Changing a nanobody against a DUF5615 protein

A phenylalanine sat on a helix of the target, flanked by alanines and close to a loop rich in charged residues. That was the site, and the target was a DUF5615 domain-containing protein from Chromatiales.

Target sequence: MKVLCDVHMPYRLVNQRRERGVDATHVNRILDGSETKDSEVAAFADANAMVLISKDRDFRDSHFLSGTPARLLRVTLGNLSNTALLALFEEHWDALACALAESPRYVELDSGGVIVFETTAHRTSW

Starting nanobody: QVQLVESGGGLVQAGGSLRLSCAASGSVSSISLMGWYRQAPGKERELVAAITIRRGKTYYADSVKGRFTISRDNAKNTVYLQMNSLKPEDTAVYYCAALLRSDAKFYWGQGTQVTVSS

Modelled complex:
């Protein structure tokens, strides 16, 4: 599984996942960090078959409206310490990886755990 | 819209070196990132190296770190991949790619074959 962490995710999370054998990187390392448009981040993630990890609601909106990024993990927790965030990822990683093995997929992680949303072809026709 | 033309592929002995070139034309001012991907037979395409155009930040896959170097010549809109200490597992078709800021799309070259014999 390949992972791209957006600008607001800590480097410690990337390093933790890489120590566990995950192909993980950060927009600051592979793109131009906060200067990278959200649409470019999403296009890069999709072109590289990566799961985008973000806190940003705008990625959720574009996932549902435009199908990009195709695989999105949104962290919906507020002001967590990095230690607490890493602990949640350690605890829930197997469930997250299982859910995000399929594409398209939208998943949320909060203090209550993993929430998988239906992202199949049930689009509203207008 | 951009066109990407790769060159420099070929057959080389293990331990040898090659330098790939990718020349970009068209809407080149809109390019935000250029990179090299490779695809071996029966494998998925993988990112090998990338460089951001504005800041010149480089990225390398773990399998090539210390052996491969990406660089660019902005005057010629060209990126290079210097490949040293080549191994048989580096055998693949190498594709140049560019991400355009204006439309948030990836553009791909035709590919150039690299074959590393033991």
């Amino acid at each position: 599984m390949k992972v791209l962490c957006d600008v607001h995710m800590p480097y410690r999370l990337v390093n933790q996942r890489r120590e566990r054998g995950v192909d993980a990187t950060h927009v600051n390392r592979i793109l131009d960090g906060s200067e990278t448009k959200d649409s470019e981040v999403a296009a890069f993630a999709d072109a590289n078959a990566m799961v985008l990890i973000s806190k940003d609601r705008d990625f959720r909106d574009s996932h549902f409206l435009s199908g990009t990024p195709a695989r999105l993990l949104r962290v919906t927790l507020g002001n967590l310490s990095n230690t607490a965030l890493l602990a949640l990822f350690e605890e829930h990683w197997d469930a997250l990886a299982c859910a995000l093995a399929e594409s398209p997929r939208y998943v949320e992680l909060d203090s209550g755990g993993v929430i998988v949303f239906e992202t199949t072809a049930h689009r509203t026709s207008w | 819209q951009v066109q990407l033309v790769e060159s420099g592929g070929g057959l080389v002995q293990a331990g040898g070196s090659l330098r790939l070139s990718c020349a970009a034309s068209g809407s080149v001012s809109s390019i935000s990132l250029m990179g090299w991907y490779r695809q071996a037979p029966g494998k998925e395409r993988e990112l090998v190296a990338a460089i951001t155009i504005r800041r010149g930040k480089t990225y390398y896959a773990d399998s090539v770190k210390g052996r491969f170097t990406i660089s660019r010549d902005n005057a010629k809109n060209t990126v290079y991949l210097q490949m040293n200490s080549l191994k048989p597992e580096d055998t693949a078709v190498y594709y140049c790619a560019a991400l355009l800021r204006s439309d948030a799309k990836f553009y791909w070259g035709q590919g150039t074959q690299v074959t590393v014999s033991s």

Numbering ran sequentially along each chain, not by an antibody scheme. Structures and outcomes alike were computed, not measured in the lab. Each round was compared with the current lead, initially the starting nanobody.

Round 1. We began with T52A in CDR2, where threonine lay against target L31 and D32 and hydrogen-bonded to D32. With this change, predicted affinity fell. The nanobody adopted another pose, with alanine just grazing target D61. In this setting, the threonine probably helped hold it on the loop.

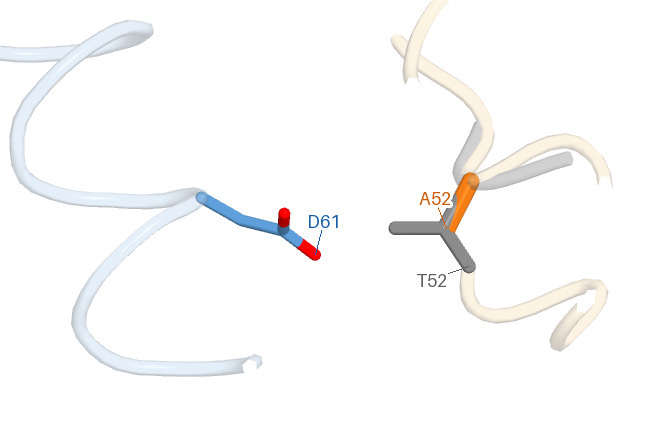
T52A near target D61, with the earlier binder overlaid on the variant's pose, the old side chain gray, the new orange and target residues blue. Dashes in these pictures mark polar contacts in a single prediction; some don't hold up in repeat predictions, and the text doesn't count them.

Round 2. R101W replaced a CDR3 arginine that rested on target K37 and E40. In the model, it seemed strongly unfavorable to binding. Tryptophan kept only the E40 contact, and a bulky, neutral ring presumably suited this charged pair poorly.

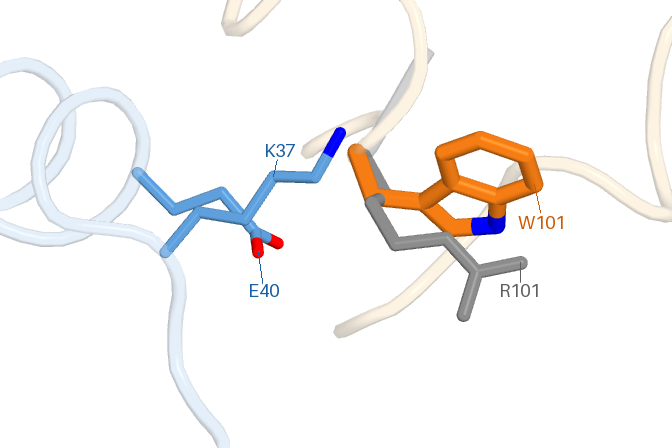
R101W with target K37 and E40.

Round 3. R101Y replaced the same arginine beside target K37 and E40. Applied to the current lead, it was predicted to disfavor binding heavily. No reliable pose emerged, suggesting that a hydroxyl on a ring was no substitute for charge.

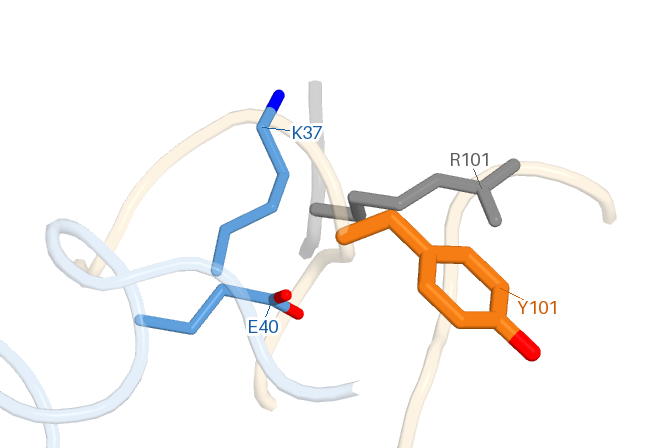
R101Y overlaid on the earlier pose, with target K37 and E40.

Round 4. L33I, R101S and F106M came together. In CDR1, L33 had touched target F44; in CDR3, R101 had met target K37 and E40, and F106 had covered target A43, F44 and A47. The modeled complex suggested looser binding. Isoleucine and serine only brushed the target, and methionine retained just A47. Packing thinned at all three positions, so none could be singled out.

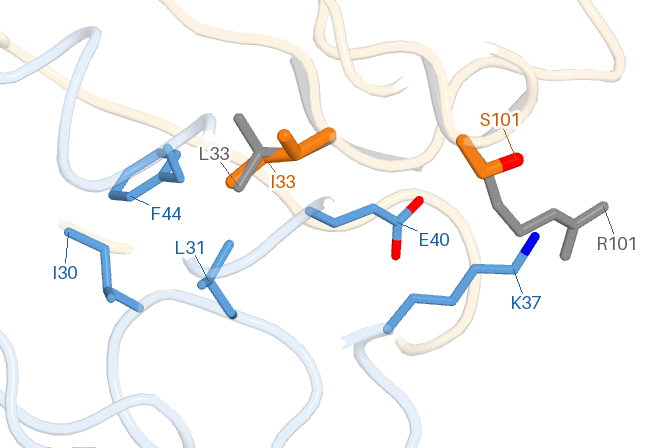
R101S and L33I with target I30, L31, K37, E40 and F44.

Round 5. L33I, T52P and A104L altered one residue in each CDR, touching target F44, the L31–D32 pair and S39, respectively. Predicted binding was weaker than the current lead's. The nanobody moved, putting isoleucine on target D61 and L65, and leucine on target R60, F64, Y106 and F117, while proline skimmed target R57. These contacts apparently did not repay the loss of the original site.

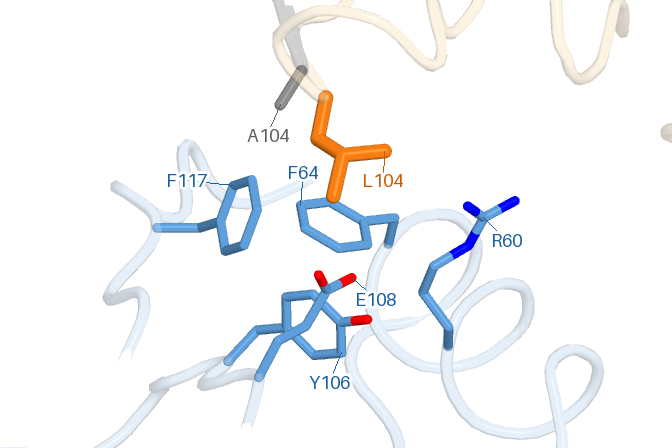
A104L near target R60, F64, Y106 and F117, with the earlier binder overlaid on the variant's pose.

Round 6. Next came L33T, K57S and F106M. Both L33 and F106 had contacted target F44, while K57 in CDR2 lay on target R29 and hydrogen-bonded to the N28 backbone. The computed outcome was a greatly destabilized complex. The model could not place the nanobody with confidence, perhaps because several supports were altered at once.

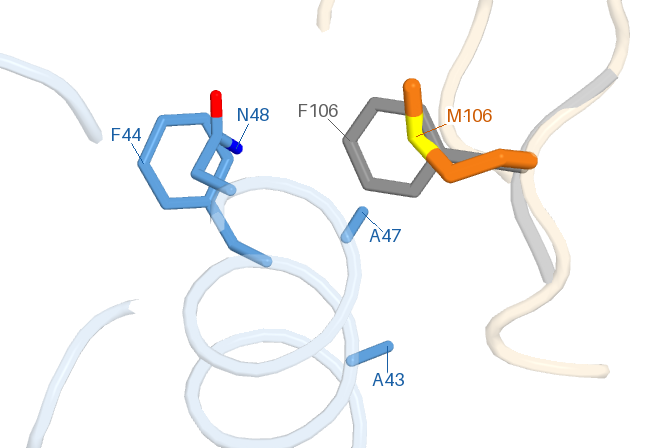
F106M overlaid on the earlier pose, with target A43, F44, A47 and N48.

Round 7. T58H replaced a CDR2 threonine that only grazed target R29. With this change, expected affinity rose, and the variant became the current lead. Histidine made no consistent target contact, so the contacts did not explain the gain.

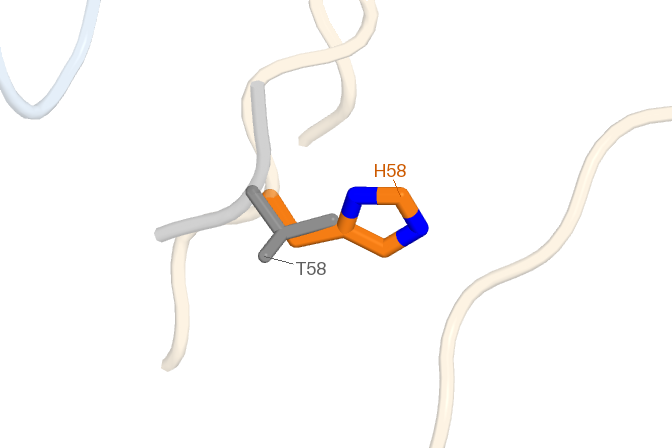
T58H, with no target residue close enough to draw.

Round 8. R101N removed an arginine that now lay along target K37 and E40, salt-bridged E40, and hydrogen-bonded to the E35 backbone and, through its own backbone, to K37. The change seemed very unfavorable to modeled binding. No dependable pose remained; asparagine was probably too short and lacked the charge to pair here.

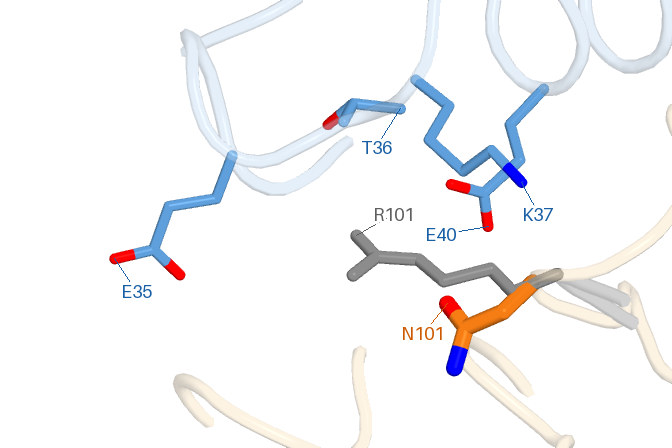
R101N overlaid on the earlier pose, with target E35, K37 and E40.

Round 9. R55Y, L99N and R101S were combined. R55 in CDR2 had touched target D32 and salt-bridged E35, L99 in CDR3 had leaned on target E40, and R101 had salt-bridged E40. Applied to the current lead, the set sharply disfavored predicted binding. The pose became uncertain, plausibly because two charge pairs went together, though no change was isolated.

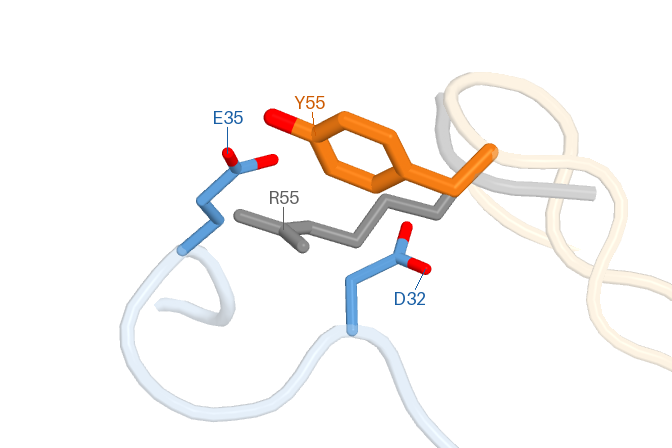
R55Y overlaid on the earlier pose, with target D32 and E35.

Round 10. T52A returned, now alongside H58, again removing the threonine that touched target L31 and hydrogen-bonded to D32. The modeled complex suggested much looser binding. The pose shifted and alanine had no lasting contact. Binder R55 lost its packing on target E35, and binder K57 its bond to the target N28 backbone. With these neighbors, threonine seemed to steady CDR2.

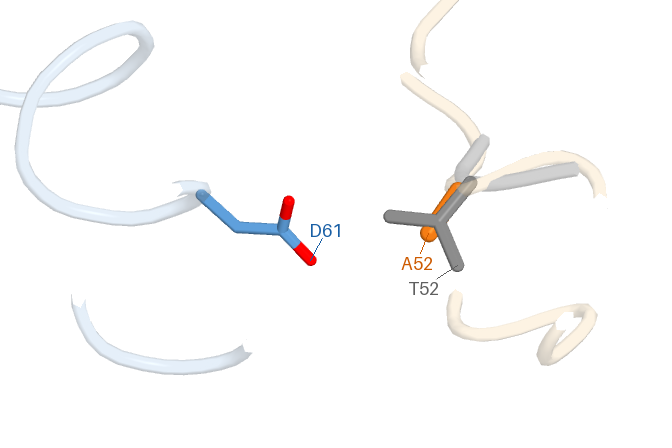
T52A near target D61, with the earlier binder overlaid on the variant's pose.

Round 11. L33F replaced the CDR1 leucine resting on target F44. Predicted binding was better than the current lead's, and the change was carried forward. Phenylalanine kept F44 and also reached target L31, so the larger ring probably filled the hydrophobic space between helix and loop.

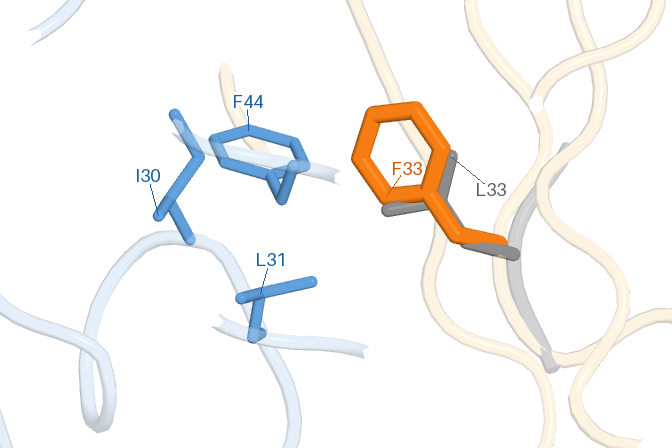
L33F with target I30, L31 and F44.

Round 12. I53L altered a CDR2 residue in glancing contact with target D32. The computed outcome was an essentially unchanged complex, and the current lead stayed. Leucine was equally peripheral, as one might expect of an isomer, and new packing of binder R54 on target D32 brought no evident benefit.

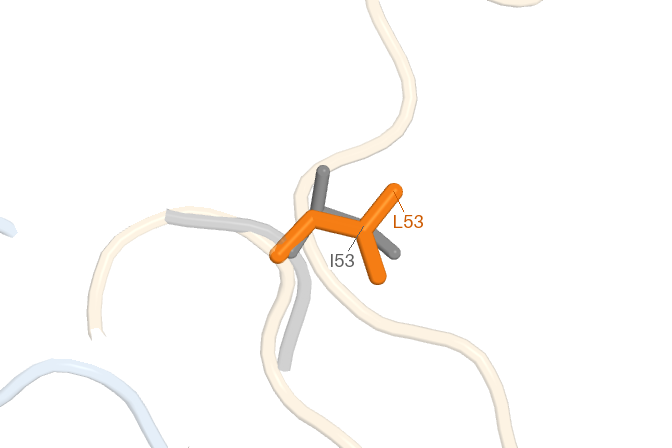
I53L, with no target residue close enough to draw.

Round 13. S30R replaced a CDR1 serine with no regular target contact. With this change, predicted affinity decreased. Arginine found no partner either, leaving the loss unexplained by contacts.

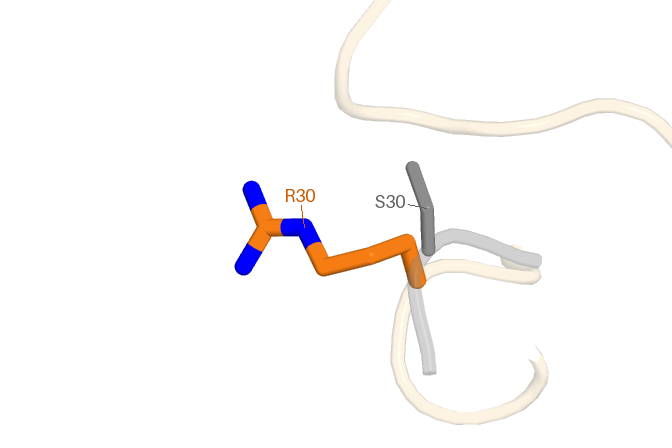
S30R, with no target residue close enough to draw.

Round 14. F106E replaced the CDR3 ring covering target A43, F44 and A47. In the model, it seemed deeply unfavorable to binding. No trustworthy pose was found, probably because a carboxylate would give up water on this nonpolar patch without gaining a partner.

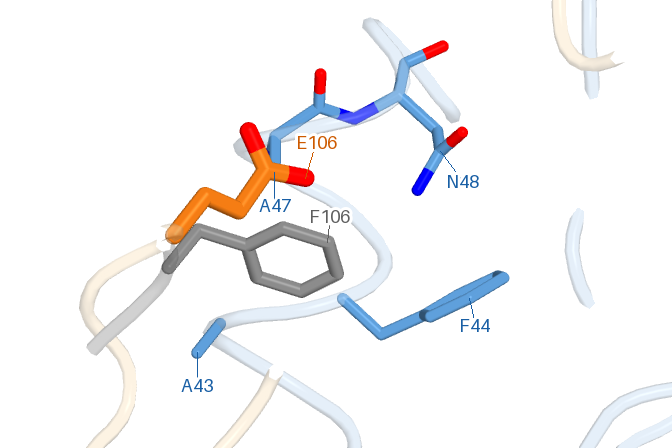
F106E overlaid on the earlier pose, with target A43, F44, A47 and N48.

Round 15. S32A, S102R and F106M came as a set. S32 in CDR1 had hydrogen-bonded to target E40, S102 in CDR3 had no stable contact, and F106 covered target A43, F44 and A47. Together they were predicted to disfavor binding strongly. Alanine lost the hydrogen bond, arginine found no partner, and methionine held only A47. Binder R55 and R101 also lost contacts with the target loop, so the cost was possibly shared.

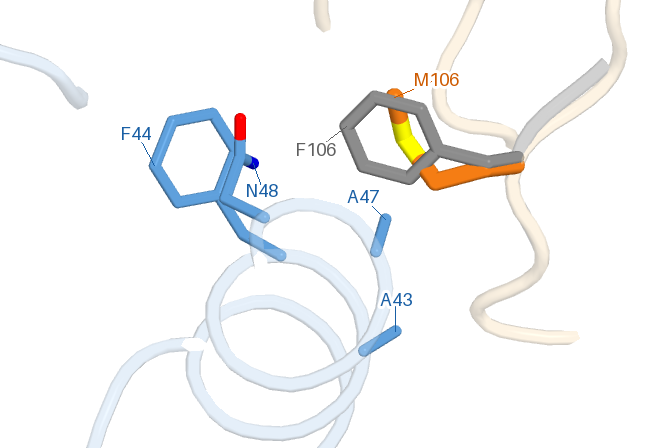
F106M with target A43, F44, A47 and N48.

Round 16. T52A, K57I and R101E were combined. T52 had touched target L31 and hydrogen-bonded to D32, and K57 now lay on target N28. R101 had salt-bridged target E40 while sitting near the like-charged K37. The modeled complex suggested tighter binding, and all three were kept. Alanine stayed on L31 and D32, isoleucine met target R29, and glutamate salt-bridged K37, although it lay near E40. Binder R54 and R55 lost their salt bridges to target E35, but R54 gained one to D32. This rearranged charge network may have made the threonine dispensable, though no single change could take the credit.

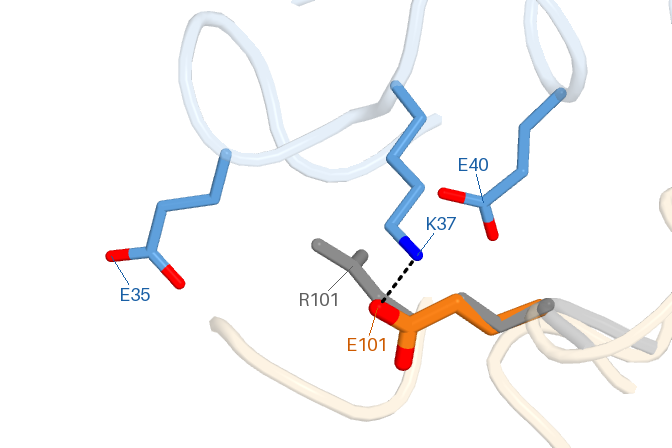
R101E with target E35, K37 and E40.

The best design overall carried L33F, T52A, K57I, T58H and R101E. It had a confidently modeled interface and was predicted to bind far better than the start.

Final nanobody: QVQLVESGGGLVQAGGSLRLSCAASGSVSSISFMGWYRQAPGKERELVAAIAIRRGIHYYADSVKGRFTISRDNAKNTVYLQMNSLKPEDTAVYYCAALLESDAKFYWGQGTQVTVSS

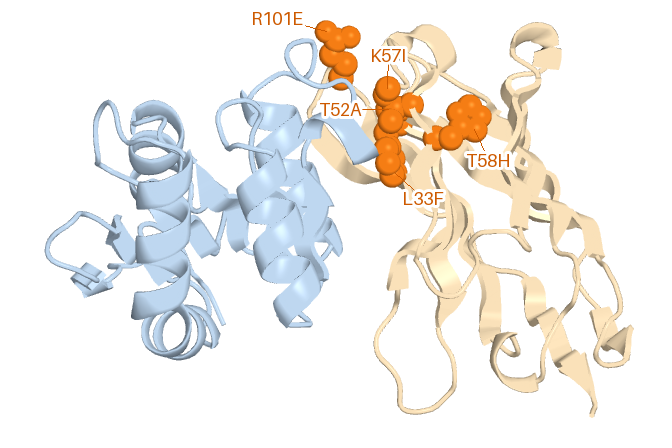
The whole final complex, with the target pale blue, the binder pale orange and side chains that differ from the start as orange spheres.

So what did this target want? The predictions favored aromatic rings around target F44: binder F33 reaching across to L31, and binder F106 covering A43 to A47. Every variant with a smaller side chain or an isomer at 33, or without the ring at 106, fared worse, though mostly in combinations.

Facing target K37 and E40, the predictions favored a charged side chain at binder 101, either arginine or, with A52 and I57, glutamate. Neutral replacements there were the thing to avoid. At binder 52, threonine was preferred to alanine except in that same combination, and histidine was favored at 58 for reasons the contacts left open.

The best model also kept binder R54 and R55 on the acidic D32–E35 loop and S32 bonded to target E40. Binder L47 and Y59 rested on target I30, Y37 met target N48, and D62 paired with target R18, although none of these was tested alone.